# Fitting a minibinder to a helix of a BON domain-containing protein

How does a small protein grip a surface where greasy side chains lie among charges that prefer water? That was the problem posed by a BON domain-containing protein from Solirubrobacterales. Its site offered leucine, isoleucine and tryptophan along a helix, with acidic and basic groups close by.

The target sequence: MSTNGEIEAAVRAELMGDPRLPHPDEVAIAVDAGLVTLRGTVGSFAQLRAAVADARRSVGVTDVWDELQVRLLNEDRRKDAEIRGAALQRLIWDSEIPGEFLDVKVKDGWLTLKGQLSHQWQSDEAFDRVASLHGVTGVTNEIKVDERRAA

The starting minibinder, 67 residues long: GRLSRSERRERERKERLERRASRRFRNIIRIIIREAKARGISPDSPEMKRLLRSPIKAYNKAEDAIA

Co-folded model of the target and the binder:
Amino acid sequence: MSTNGEIEAAVRAELMGDPRLPHPDEVAIAVDAGLVTLRGTVGSFAQLRAAVADARRSVGVTDVWDELQVRLLNEDRRKDAEIRGAALQRLIWDSEIPGEFLDVKVKDGWLTLKGQLSHQWQSDEAFDRVASLHGVTGVTNEIKVDERRAA
Amino acid sequence: GRLSRSERRERERKERLERRASRRFRNIIRIIIREAKARGISPDSPEMKRLLRSPIKAYNKAEDAIA
């Protein structure tokens, strides 16, 4: 059984070793009996996801609560239409999921995925494809999955 | 308050225009992607970014006109 201090050190090591996080020292870690809370500011939604994944894989962690905020640098900001175009490109480019049944709304860098798919993995894949886009501050997945038609 | 009849009609008109602009944009993007793939253009290339510039500009213009 890892102590809170040992878990915090493990999470810190994972964050500090992650090249996707340019400022891992700006992430505050709180641990209570295997529950890790991350606080602070990261530069993109992709960084937020990387930090959470690092914490989840650390020894002794049973759950992660993220209280991180995304604050883009000015040079990383993009117009919502540009983000939407990039998102549609990523969803439609690979025919692995039926991207033509999906829509994307973007407001102040926050994406909302809409549509209907037959399988949960397709919805998860659509989310993953857009979550790392430049200029994205967050993603809400509103895709409806109707698995009654799934094989 | 409830929206007046006039305000409700204007909201519904804007929603229809938005849906049309969104559909046109998606369709154009799909066509550009199909053609780019046939030409061997990389999704991460400056050429792909250039191909998307015009439809993005047109979509922004349509959104501004609806607003």

All structures and binding effects here were predicted by a model, so experiments might tell a different story.

The binder's first helix lay along the target from Arg84 to Trp93, while its second reached target Ala81 and Glu82. Each mutant was built from and compared with the reference, the best design up to that point.

## 1. M48H

With M48H, in the binder's second helix, predicted affinity fell. Methionine had rested against target Trp93, whereas histidine contacted and hydrogen-bonded to target Gln89. The new polar bond apparently could not replace a flexible, nonpolar side chain against the indole ring.

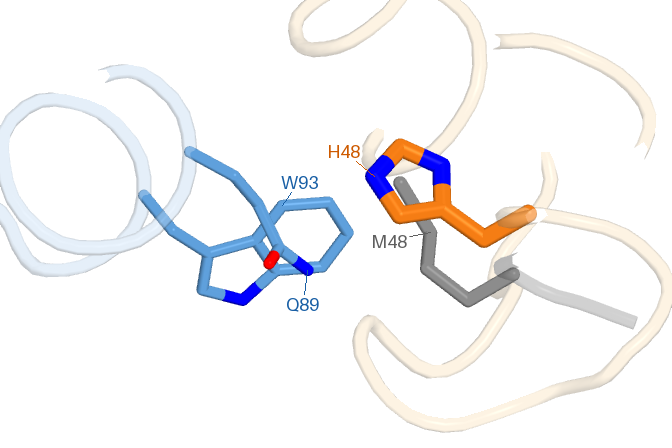
M48H near target Gln89 and Trp93, with the old side chain gray, the new one orange and target residues blue. Each close-up shows one of several predicted models, with close polar atoms joined by dashes; the discussion ignores those that don't recur across predictions.

## 2. S22D and P43V

Together, S22D and P43V were computed to be strongly unfavorable. Binder Ser22, in the first helix, had hydrogen-bonded to target Arg84. Binder Pro43, in a loop, had leaned on target Trp93 and made a backbone hydrogen bond to Gln89. The mutant could not be placed reliably, and neither mutation could be blamed alone.

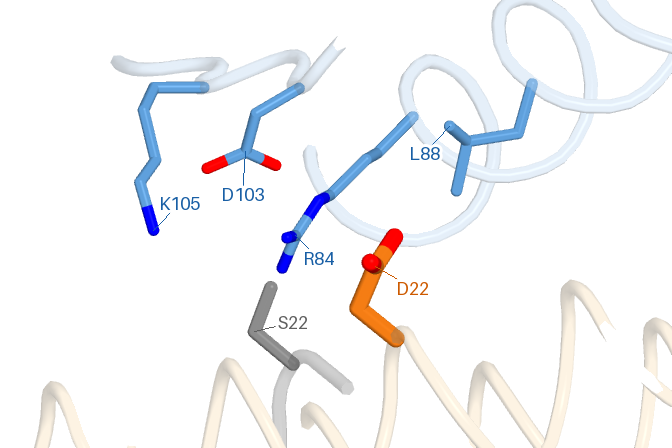
S22D with target Arg84, Leu88, Asp103 and Lys105.

## 3. L52S

L52S, in the second helix, was expected to reduce affinity. Both leucine and serine only grazed target Gln89, but binder Arg26 lost its packing against target Asp103, as did binder Ile56 against target Ala81. Leucine may have helped hold other side chains in place.

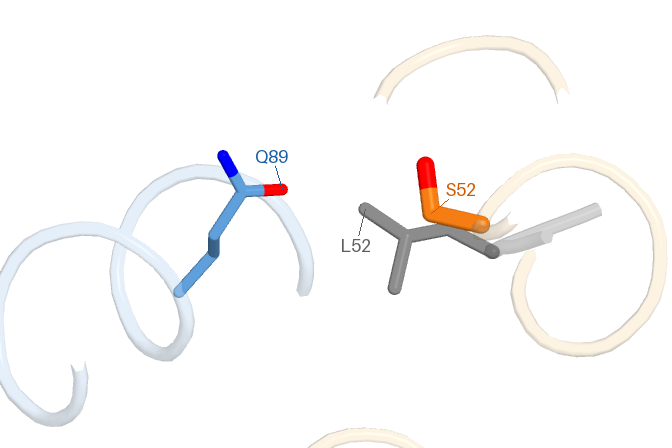
L52S beside target Gln89.

## 4. R26K

R26K, in the first helix, raised predicted affinity, and this mutant became the reference. Arginine had formed a salt bridge with target Asp103. Lysine gave that up, stayed against target Leu88, and hydrogen-bonded to the backbone of target Glu100 and Leu102. Its compact ammonium group probably suited those carbonyl oxygens better than a broad guanidinium did.

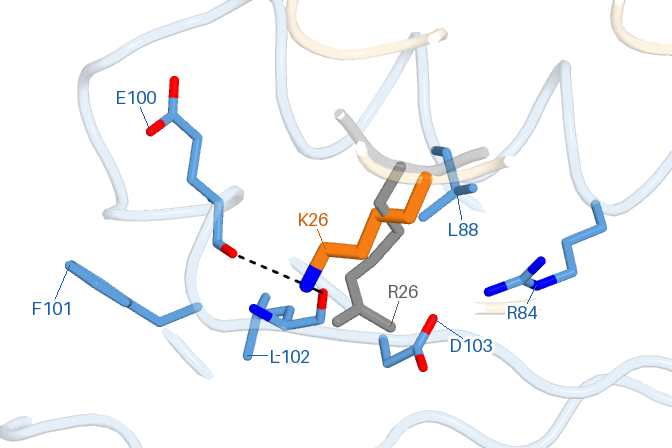
R26K among target Arg84, Leu88 and Glu100 through Asp103.

## 5. L52I

Predicted affinity fell sharply with L52I. In the new reference, binder Leu52 sat against target Gln89, but isoleucine merely brushed target Gly85. These side chains are isomers, so shape was the likely issue: isoleucine branches nearer the backbone.

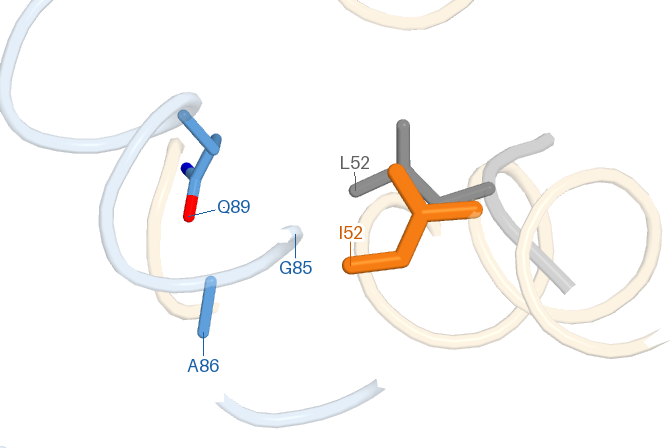
L52I with target Gly85, Ala86 and Gln89.

## 6. S22G

S22G left predicted affinity about the same and was not kept. Glycine lost serine's hydrogen bond to target Arg84, and binder Arg30 came away from target Glu100. Neither contact appeared essential.

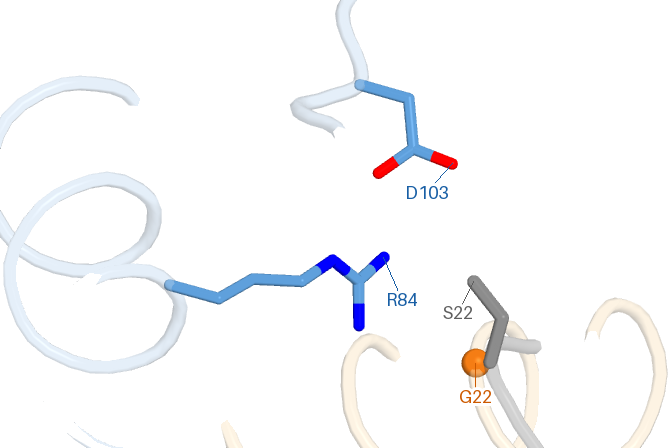
S22G near target Arg84 and Asp103.

## 7. F25V and N60H

The pair F25V and N60H was expected to reduce affinity greatly. In the first helix, binder Phe25 had covered target Arg84, Gly85 and Leu88, a patch that valine scarcely reached. In the second, binder Asn60 had touched target Ala81, while histidine found no lasting partner. Other contacts rearranged too, and the cost could not be divided between the mutations.

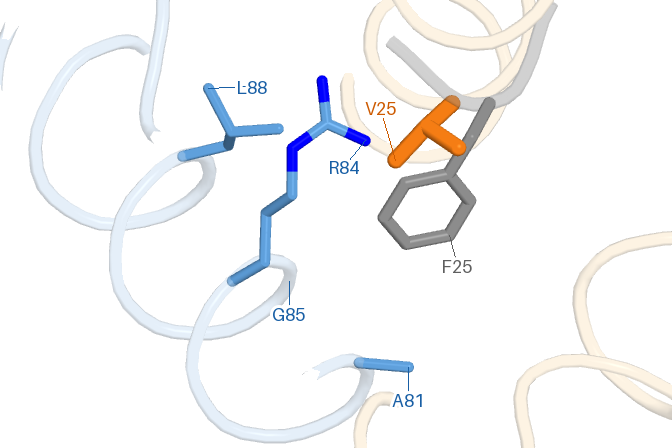
F25V facing target Ala81, Arg84, Gly85 and Leu88.

## 8. F25A and P43R

F25A with P43R was computed to be roughly neutral, so the reference stood. Alanine lost the phenyl ring's contacts. Binder Arg43 retained proline's contacts with target Gln89 and Trp93 and also met target Arg90, despite their like charges. The binder shifted, and its Lys26 gained a salt bridge with target Asp103. Such gains may have offset the losses.

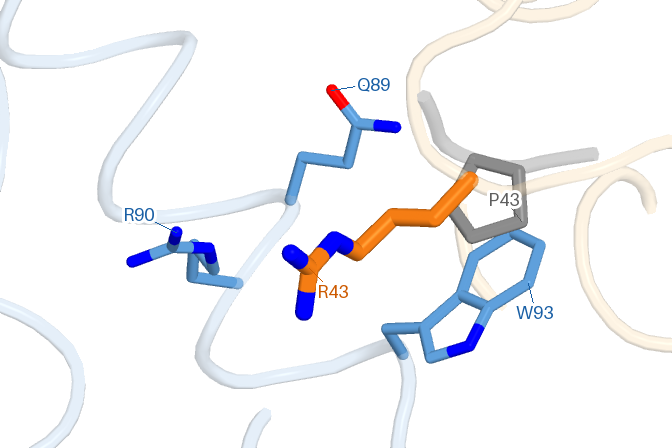
P43R with target Gln89, Arg90 and Trp93.

## 9. K26W and A36F

Combining K26W and A36F sent predicted affinity steeply down. Binder Lys26 had bonded to the target backbone, and binder Ala36, further along the first helix, had nestled against target Trp93. Bulky rings might have crowded either spot, but no trustworthy binding geometry emerged to show it.

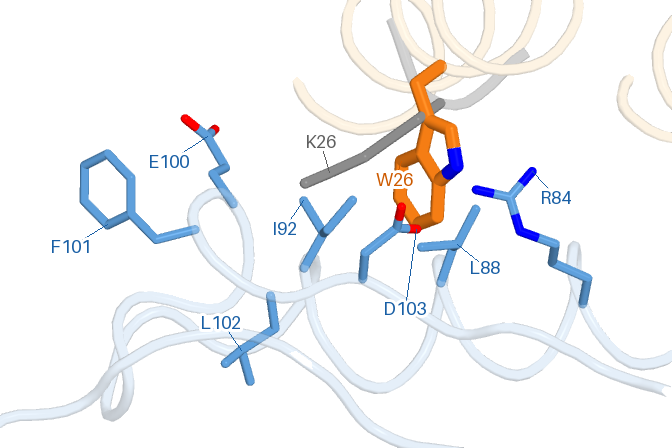
K26W, laid onto the earlier design's pose, near target Leu88, Ile92 and Glu100 through Asp103.

## 10. I29G

I29G was computed to be highly unfavorable. Binder Ile29 had only skimmed target Leu88, Gln89 and Ile92, so its direct contacts explained little. With glycine, however, binder Ser22 and Phe25 both lost contacts with target Arg84. Glycine's flexibility may have loosened the first helix.

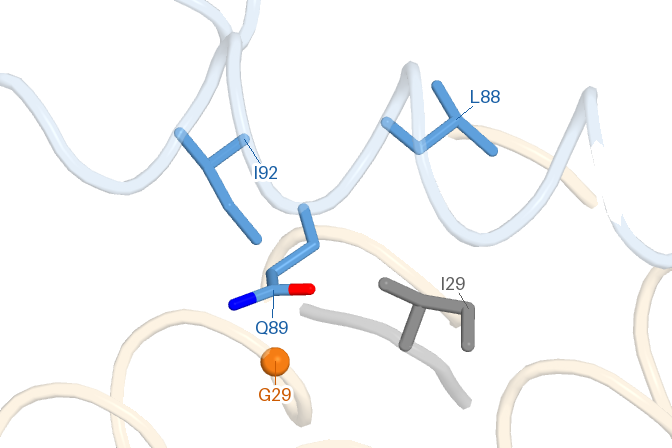
I29G opposite target Leu88, Gln89 and Ile92.

## 11. S22V

Predicted affinity hardly moved with S22V, which was not carried forward. Valine lost the hydrogen bond to target Arg84, and the binder settled differently. Its Phe25 left its patch, while its Lys26 paired with target Asp103 and its Tyr59 reached target Leu88, perhaps in compensation.

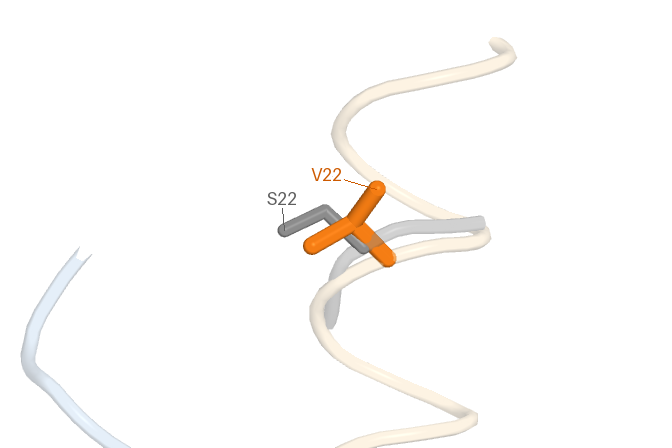
S22V, with the old binder laid onto the new pose and no target residue close enough to draw.

## 12. L52F

L52F lowered predicted affinity. The ring kept leucine's contact with target Gln89 and added Gly85, but further along the helix, binder Tyr59 let go of target Arg84 and binder Asn60 of target Ala81. As with serine and isoleucine, a different shape seemed to seat the second helix less well.

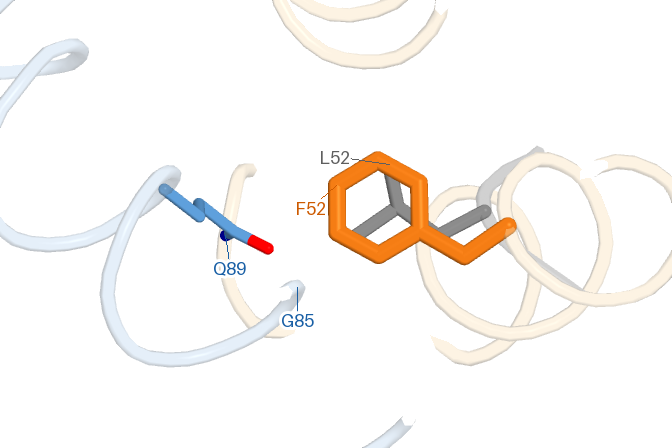
L52F beside target Gly85 and Gln89.

## 13. Y59A

Y59A brought a large drop in predicted affinity. Binder Tyr59 had lain against target Ala81 and Arg84 and hydrogen-bonded to the latter. Alanine hardly reached Ala81, and binder Asn60 lost contact there too. Tyrosine's broad ring and polar tip plausibly matched arginine's own mix of hydrocarbon and charge.

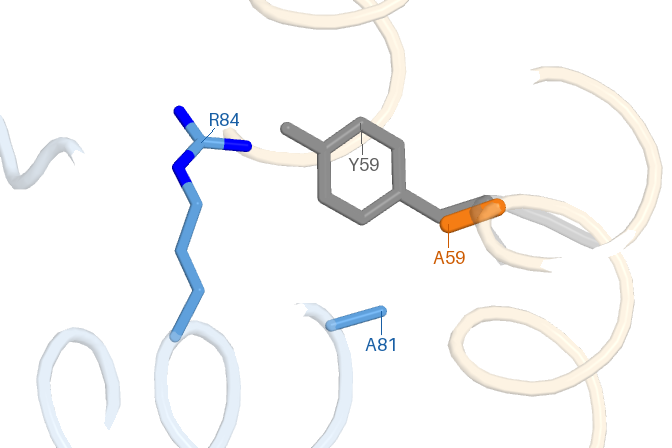
Y59A with target Ala81 and Arg84.

## 14. I33M and P43L

I33M and P43L together were expected to reduce affinity severely. Binder Ile33, in the first helix, had fitted among target Gln89, Ile92 and Trp93, with binder Pro43 sharing that tryptophan. The mutant's placement was too uncertain to explain the loss, and neither mutation was tested separately.

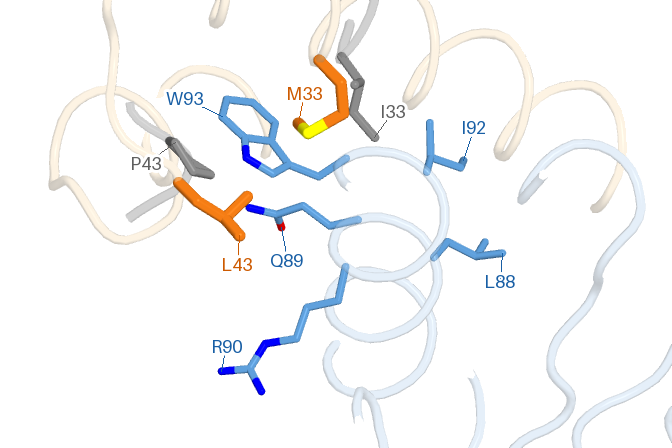
I33M and P43L near target Leu88, Gln89, Arg90, Ile92 and Trp93.

## 15. R2P and N60D

R2P with N60D was computed to be favorable, and both entered the reference. Binder position 2, in a loop, made no persistent target contact before or after. Binder Asp60 kept asparagine's contact with target Ala81 and added a salt bridge to target Lys79, while binder Ile29 settled onto target Leu88. The charge pair was the likelier cause, although no mutant isolated it.

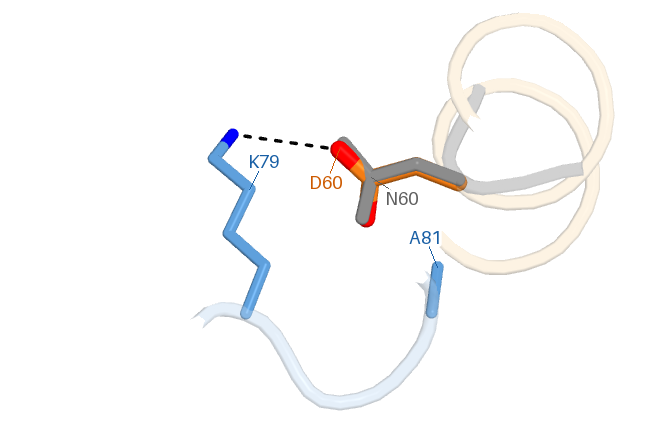
N60D beside target Lys79 and Ala81.

## 16. I33V

After I33V, predicted affinity was essentially unchanged, and the reference kept isoleucine. Valine still met target Gln89, Ile92 and Trp93, suggesting that a slightly smaller branched side chain sufficed.

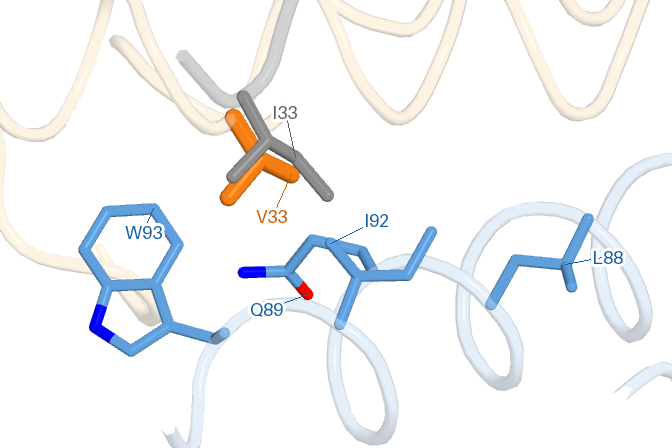
I33V among target Leu88, Gln89, Ile92 and Trp93.

## What the predictions favored

The best design carried R2P, R26K and N60D, and its predicted binding was far better than that of the starting design.

Its sequence: GPLSRSERRERERKERLERRASRRFKNIIRIIIREAKARGISPDSPEMKRLLRSPIKAYDKAEDAIA

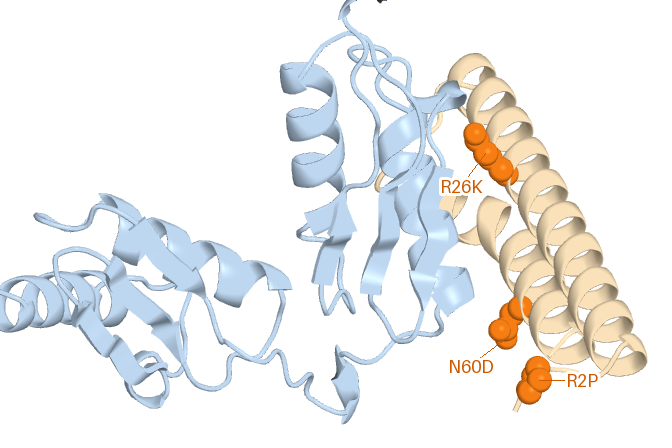
The final complex, with the target pale blue, the binder pale orange and side chains that differ from the start as orange spheres.

The predictions favored a nonpolar face against the target helix. Binder Ile33, Ala36, Pro43 and Met48 gathered around target Trp93, with valine tolerated at 33. Binder Leu52 outperformed every replacement tried, and Tyr59 supplied an aromatic ring and a hydrogen bond at target Arg84. Binder Phe25 covered the patch around target Gly85, though shifted poses managed without that contact, and binder position 22 did not need its hydrogen bond.

At the edges, the predictions favored well-placed charges: lysine at binder position 26 for the backbone of target Glu100 and Leu102, and probably aspartate at 60 for target Lys79. They disfavored cutting away the binder's side chains at 29 or 59, putting histidine at 48, or reshaping 52. Large rings at binder positions 26 and 36 also looked best avoided, at least in combination.